Mutating an antibody Fv against an HMA domain-containing protein

The target, from an HMA domain-containing protein of Alicyclobacillaceae: MSIANILIRKAAADEVRSVSTALNALSGVERAVVDLSTNRISVEFEDDVVNLNQLRKTVQAHGIDVLSEWKEPF

The starting antibody Fv: VH: QITLKESGPTLVKPTQTLTLTCTVSGFSVEFYGIHWIRQPPGKALEWLGVIRQFDKKRYNAAFMSRLTITKDNSKNQVVLTMNNMDPVDTATYYCARMTDGSTALEYWGQGTLVTVSS VL: DIQMTQSPSSLSASVGDRVTITCKASQDIDKDLAWYQQKPGKAPKLLIYDASTRLTGVPDRFSGSGYGTDFTFTISSLQPEDIATYFCQQSGGGTITFGQGTKLEIK

The two are predicted to dock like this:
Amino acid sequence: MSIANILIRKAAADEVRSVSTALNALSGVERAVVDLSTNRISVEFEDDVVNLNQLRKTVQAHGIDVLSEWKEPF
Amino acid sequence: QITLKESGPTLVKPTQTLTLTCTVSGFSVEFYGIHWIRQPPGKALEWLGVIRQFDKKRYNAAFMSRLTITKDNSKNQVVLTMNNMDPVDTATYYCARMTDGSTALEYWGQGTLVTVSS
Amino acid sequence: DIQMTQSPSSLSASVGDRVTITCKASQDIDKDLAWYQQKPGKAPKLLIYDASTRLTGVPDRFSGSGYGTDFTFTISSLQPEDIATYFCQQSGGGTITFGQGTKLEIK
Repeated sequence: MSIANILIRKAAADEVRSVSTALNALSGVERAVVDLSTNRISVEFEDDVVNLNQLRKTVQAHGIDVLSEWKEPF
Repeated sequence: QITLKESGPTLVKPTQTLTLTCTVSGFSVEFYGIHWIRQPPGKALEWLGVIRQFDKKRYNAAFMSRLTITKDNSKNQVVLTMNNMDPVDTATYYCARMTDGSTALEYWGQGTLVTVSS
Repeated sequence: DIQMTQSPSSLSASVGDRVTITCKASQDIDKDLAWYQQKPGKAPKLLIYDASTRLTGVPDRFSGSGYGTDFTFTISSLQPEDIATYFCQQSGGGTITFGQGTKLEIK
């Protein structure tokens, strides 16, 4: 299990709920949480089932601009 | 403004347990890893470990048997516990956070002196 | 564990001099290396990360280079306020290891 960090531009609460639901529904995602105060998503995921590119594309598909994404070190 | 601050300073007797609290503001410990580092007087920095999102932890193997890092997201605090303290554990202890997208430690607390002496 | 060997352990130079400090990793760490300045009684201050990227606000006289195992930190023209100890940090092996430091003095 790895952790993804996804930094987003400011989004509305309903957009955040939509993307949170979509991320949590992905195969290989254990959980996803969103911090609106810092525009940050943390995703716990299985590397061999889903990757950062798929996580980023899921967020983008909900109309939310992704500024950057990276795996949490260690 | 991002800040981290260690509790203390602390005087501990040999064999006792050290407890240090890092209090953070300007970001949430729920979404950022908090690292603990120490520096014995006149010596190199030593990384102790990290607590990250979802309470995921990693410890330096040299300290793993006596080190516990925990956090309270509602208080925005991280707690270091180190058992069986010895005079060689006398050091300044820091909590720190990494730069986004890098593994460099950009934000540091001011540090707290821990003295282990009988 | 990845060991960091930093050279020299101490250095004396004049204002205006070019100062060079090196760190060597025992294993390939790609570019996962940072350089810090530390003054007495203070926390380390990050200067350079990813081997060569200056942190915003760091003067351009500070630079870093290297990849893999051999890394260099340079002060192009030493200033009086640069008196400090300088450390490298690796993070390429799933742990963090610091160099032992270089104590820089003005002669």

Binder residues are marked HC (heavy chain) or LC (light chain), unmarked residues are the target's, and numbering is sequential along each chain. The site spans a face of strands, including I3, N5, V33, R40, S42, E44 and W70, and the terminal loop of E72, P73 and F74. All structures and binding changes here are computed, not measured. Each candidate is made from the best design so far, called the template.

Do HC Y32F, HC D100N and LC S91G leave binding better or worse than at the start? Better, by prediction, so this candidate becomes the template. HC F32 gives up the tyrosine's hydrogen bond to R40 and lies against T38 and R40. HC N100 turns a salt bridge with R40 into a hydrogen bond, LC 91 still only grazes F74, and HC Q53 gains a hydrogen bond to S42. No single mutation can be credited.

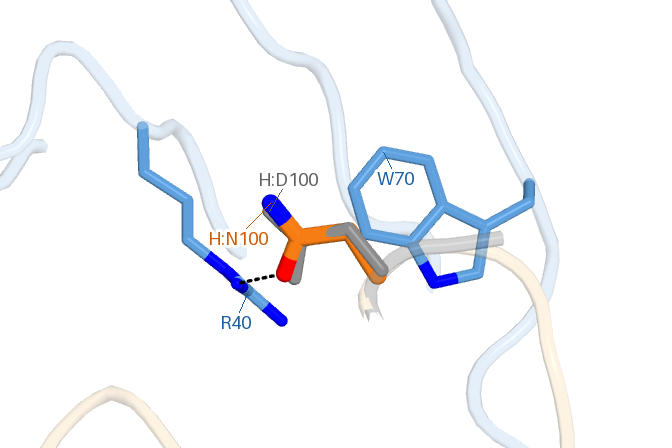
HC D100N beside R40 and W70, with the old side chain gray, the new one orange and target residues blue. Dashes in these pictures mark polar contacts in a single prediction; the text follows the consensus of the predictions, so the two can differ.

In which direction do HC R52Y, HC M98F and HC T103P push binding? Sharply downward, as modelled. All three original residues touch the terminal loop, where HC R52 hydrogen-bonds to the backbone of P73 and F74. The candidate cannot be placed reliably, so a disturbed hold on this loop is only an inference.

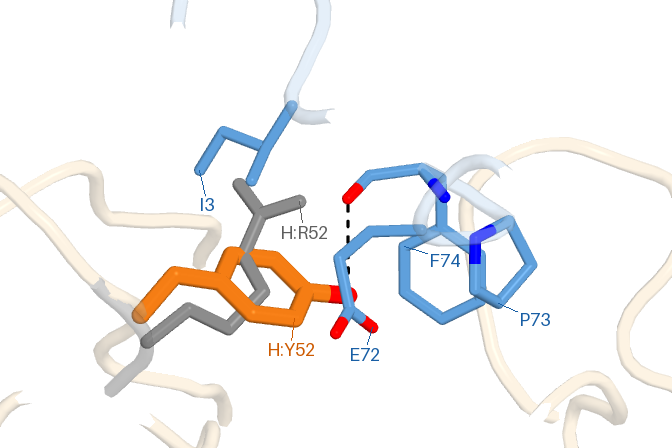
HC R52Y with target I3, E72, P73 and F74.

Might HC F32Y, HC R52Y and HC F54R change binding? Yes, far poorer binding is expected, and no dependable pose emerges. In the template, HC F54 covers I3, V33 and their neighbours. Arginine would bring charge onto that partly nonpolar patch, near the positive R31, though the other mutations may contribute.

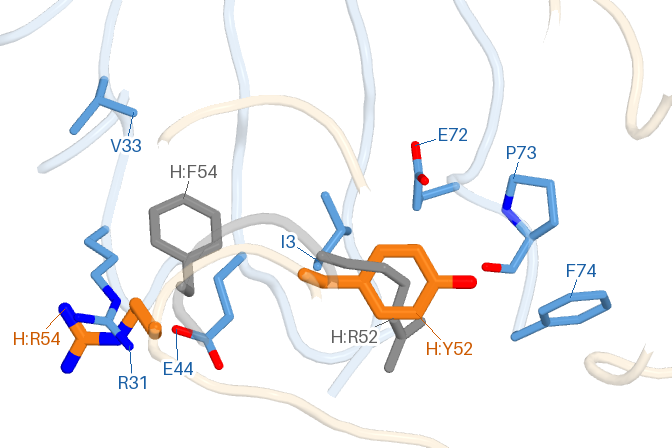
HC F54R and HC R52Y laid onto the template's pose, with target I3, R31, V33, E44, E72, P73 and F74.

Were the binder to carry HC Q53H and LC T95L, how would it fare? Far worse than the template, the prediction says, with its placement uncertain. HC Q53 hydrogen-bonds to N5 and S42, while LC T95 only brushes F74. A rigid histidine ring may be unable to reproduce the glutamine's bonds.

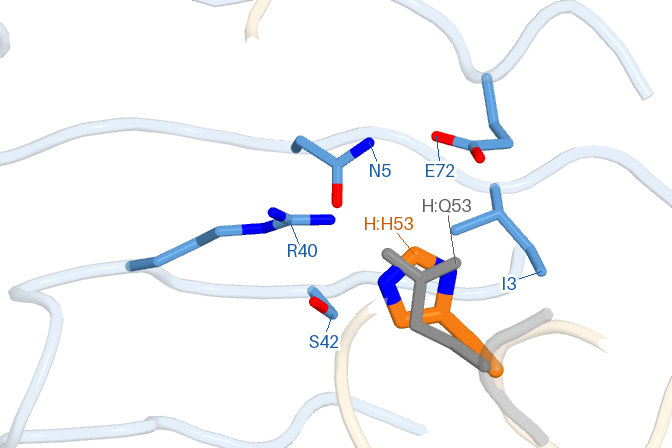
HC Q53H with target I3, N5, R40, S42 and E72.

After HC N100D, how well does the binder bind? Better than before, as computed, and this is the new template. The CDR-H3 aspartate stays against W70 and restores the salt bridge with R40, apparently outweighing lost contacts at HC F31 and HC R52. The first candidate's gain therefore probably comes from its other mutations.

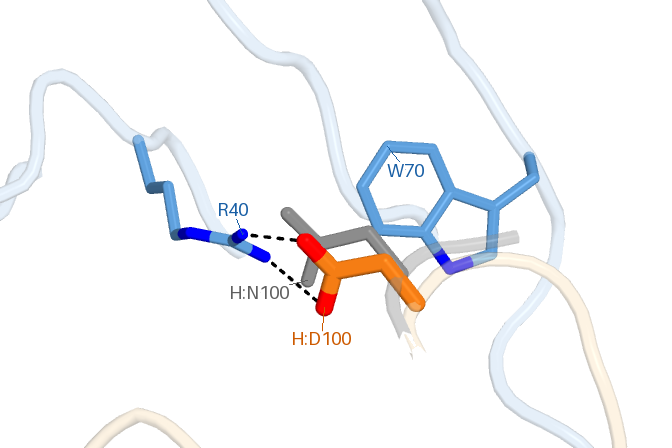
HC N100D with target R40 and W70.

Is the candidate with HC R52L, HC Q53P and HC K56R a tighter or looser binder than the template? Much looser, by prediction, with no trustworthy pose. These CDR-H2 positions normally bond to the terminal loop, to N5 and S42, and to E44, respectively. Proline cannot make the glutamine's bonds and may bend the CDR, but its share of the loss is unknown.

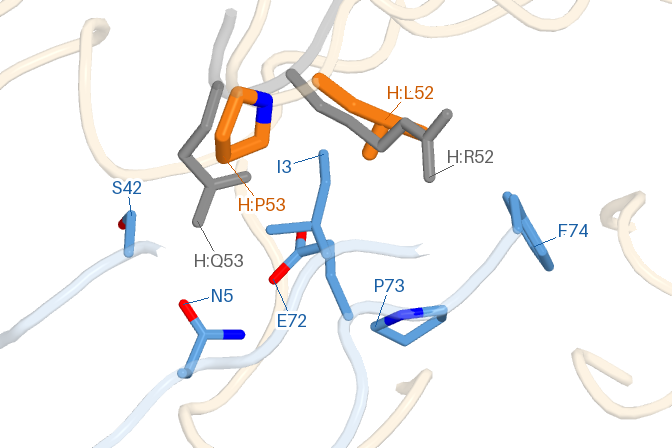
HC Q53P and HC R52L laid onto the template's pose, with target I3, N5, S42, E72, P73 and F74.

Do HC F31M and HC K56Y leave binding better or worse? Neither; predicted binding is about equal, and the template stays. HC 31 shifts from V33, V34 and D35 to D35, R40, I41 and S42. HC Y56 replaces the salt bridge to E44 with a hydrogen bond. The new contacts seem to make up for the old.

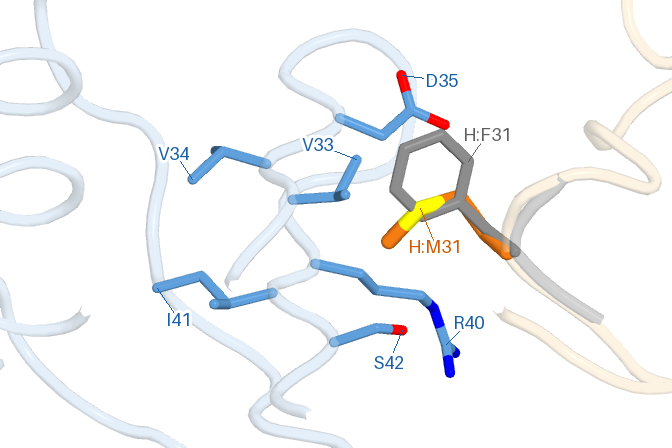
HC F31M with target V33, V34, D35, R40, I41 and S42.

Which way do HC R52Y, HC K56V and HC G101A move binding? Steeply down, in the prediction. HC Y52 keeps the backbone hydrogen bond to P73 but not to F74, HC V56 loses E44, and HC A101 settles against W70. F74 also parts from HC H35 and HC W47, suggesting that its ring is poorly seated.

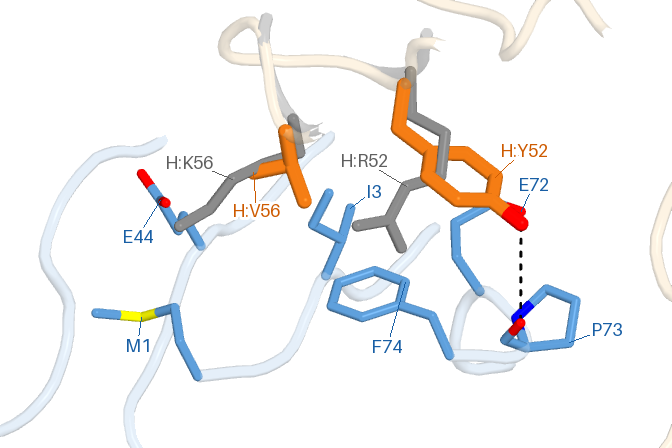
HC R52Y and HC K56V with target M1, I3, E44, E72, P73 and F74.

Might HC V50E and HC D100E alter binding? Yes, it is expected to be much weaker. HC V50 lies at the edge of the nonpolar F74, a plausibly poor place for a charge, and a longer acid at HC 100 may misalign the R40 salt bridge. Without a reliable pose, both ideas remain tentative.

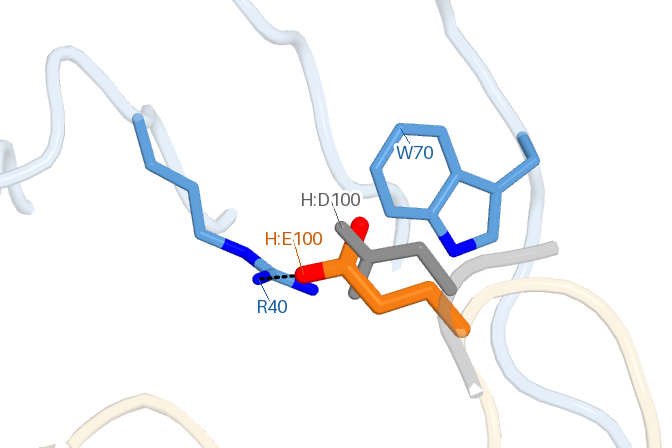
HC D100E with target R40 and W70.

How would the binder fare with HC L105F? On par with the template, as modelled, so the mutation is not kept. Neither side chain at this CDR-H3 position touches the target steadily, and the loss of contact between HC H35 and F74 has no evident cost.

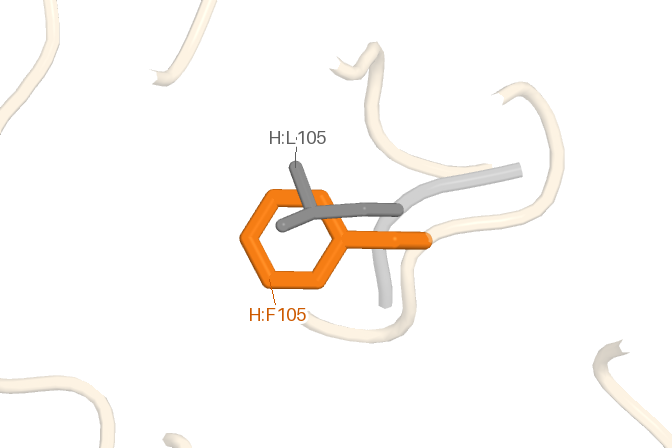
HC L105F, with no target residue near enough to draw.

After HC F54D and HC D100W, how well does it bind? Far less well, by prediction, and its position is unresolved. Aspartate would replace a broad ring with a negative charge near E44, while tryptophan cannot form the R40 salt bridge. Either could be responsible.

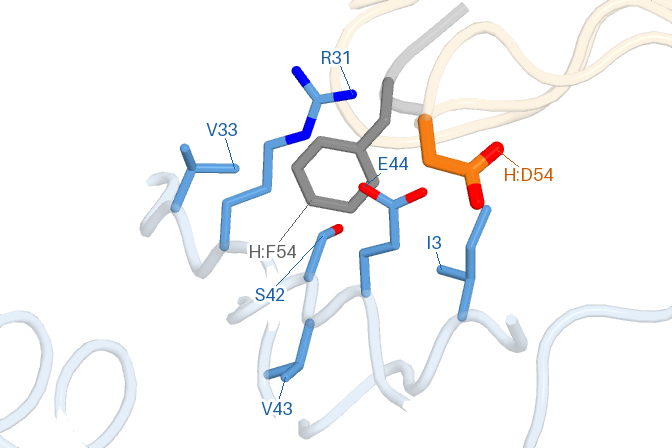
HC F54D laid onto the template's pose, with target I3, R31, V33, S42, V43 and E44.

Is the HC G33D candidate tighter or looser than the template? Much looser, as computed. The CDR-H1 glycine scarcely meets E72, but aspartate sets a like charge beside it. Repulsion probably explains why HC R52 loses its contact with E72 and its bond to P73, which new packing around F74 does not offset.

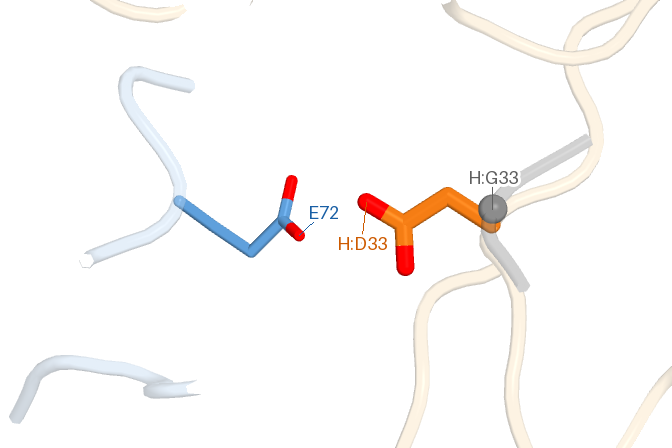
HC G33D with target E72.

Does HC F54Q leave binding better or worse? Far worse, by prediction. Phenylalanine spans I3, R31, V33, S42, V43 and E44, whereas glutamine reaches only R31 and E44, and neighbouring HC Q53 lets go of S42. This patch appears to need a broad nonpolar side chain.

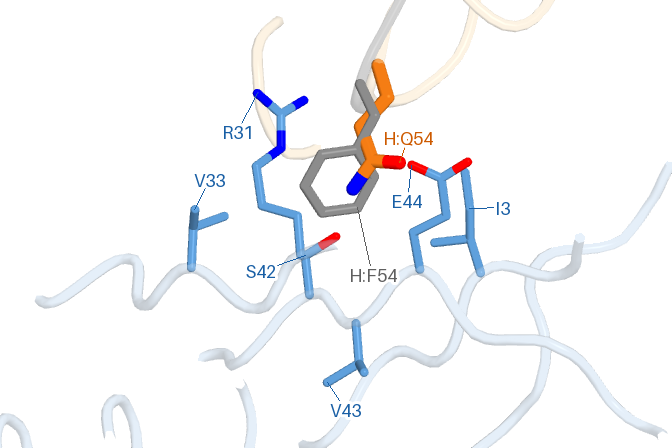
HC F54Q with target I3, R31, V33, S42, V43 and E44.

In which direction do HC Q53A, HC A104S and LC L55A push binding? Strongly downward, as modelled. Alanine cannot hydrogen-bond to N5 or S42, HC R52 slips from E72 and P73, and HC R97 comes near the like-charged R40. The other mutated positions make no lasting target contact, so HC Q53A is the likeliest cause.

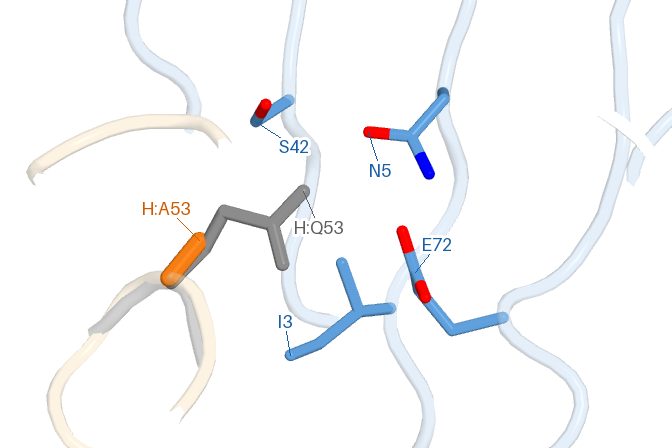
HC Q53A with target I3, N5, S42 and E72.

Might HC R52L and HC F54L be expected to change binding? Yes, to weaken it greatly. HC L52 touches I3 and F74 but lacks the arginine's hydrogen bonds. HC L54 gains a backbone hydrogen bond with R31 yet loses I3, S42 and V43, and HC Q53 loses its bond to S42. Nonpolar character alone may not suffice at HC 54.

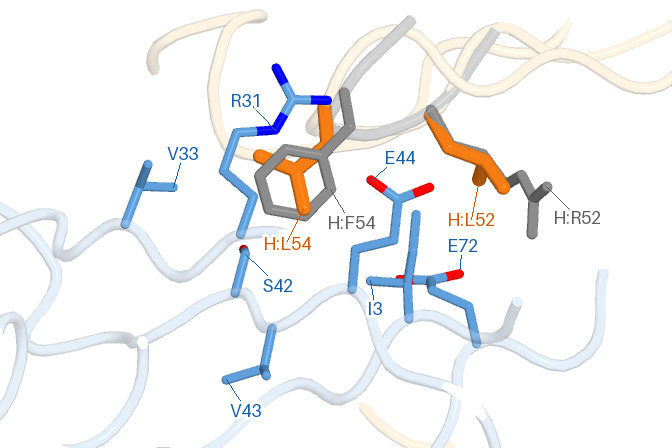
HC F54L and HC R52L with target I3, R31, V33, S42, V43, E44 and E72.

Were the binder to carry HC R52L and LC D32K, how would it fare? Better, by prediction, and it becomes the template. HC L52 stays against I3 and E72 without bonding to the loop. HC K56 leaves E44 to hydrogen-bond with the backbone of M1 and F74, HC V50 meets F74, and HC M98 loses P73. LC 32 has no steady contact before or after, but the pair's effects cannot be separated. Since leucine is tolerated here, the earlier losses with HC R52L probably involve its companion mutations.

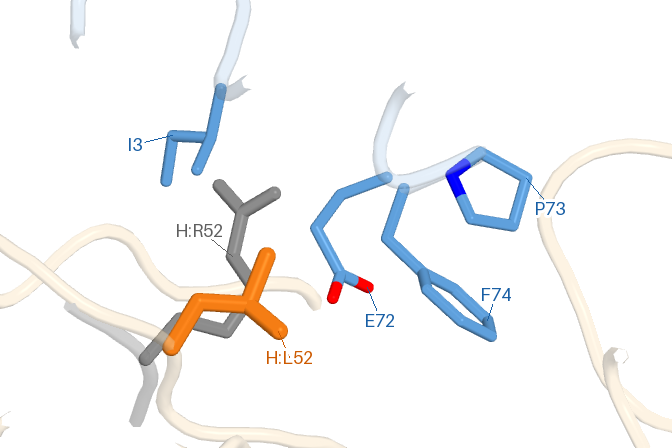
HC R52L with target I3, E72, P73 and F74.

After HC M98F and LC T53N, how well does the binder bind? About as well as before, as computed, so the template stands. HC F98 adds P73 to its contact with F74, HC L52 and HC T103 gain loop contacts, and LC 53 stays off the target. This extra packing brings no clear benefit.

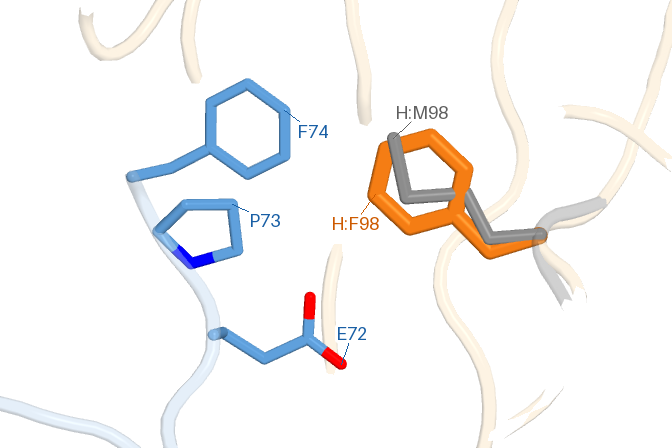
HC M98F with target E72, P73 and F74.

The best design carries HC Y32F, HC R52L, LC D32K and LC S91G. It is predicted to bind far better than the start, with a confidently modelled interface.

Its sequence: VH: QITLKESGPTLVKPTQTLTLTCTVSGFSVEFFGIHWIRQPPGKALEWLGVILQFDKKRYNAAFMSRLTITKDNSKNQVVLTMNNMDPVDTATYYCARMTDGSTALEYWGQGTLVTVSS VL: DIQMTQSPSSLSASVGDRVTITCKASQDIDKKLAWYQQKPGKAPKLLIYDASTRLTGVPDRFSGSGYGTDFTFTISSLQPEDIATYFCQQGGGGTITFGQGTKLEIK

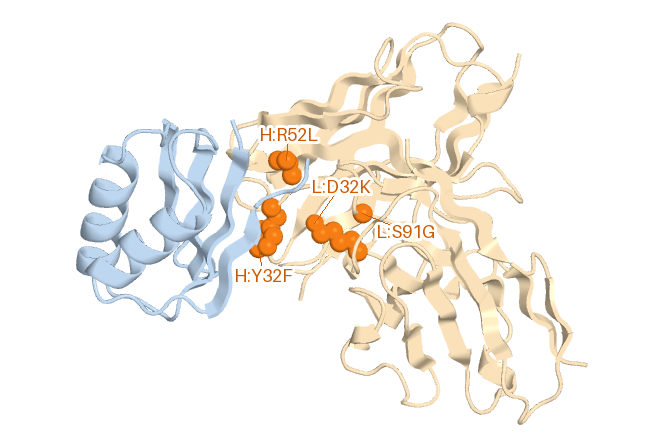
The final complex, with the target pale blue, the binder pale orange and side chains that differ from the start as orange spheres.

Against this target, the predictions favor a phenylalanine ring at HC 54 over I3 and V33, glutamine at HC 53 to bond with N5 and S42, and aspartate at HC 100 to pair with R40. The favored design also lays nonpolar HC F31 and HC F32 along the stretch from V33 to R40, and surrounds F74 with HC H35, HC W47, HC V50, HC R58, HC M98 and LC I96. HC 52 accepts arginine, or leucine in a design that retains HC Q53, HC F54 and HC K56 and carries LC D32K.

The predictions disfavor a polar residue at HC 54 and an acid at HC 33 beside E72. On the weaker evidence of combined mutations, they also argue against replacing HC Q53, and against leucine at HC 54, tyrosine at HC 52, an acid at HC 50 or a larger residue at HC 100.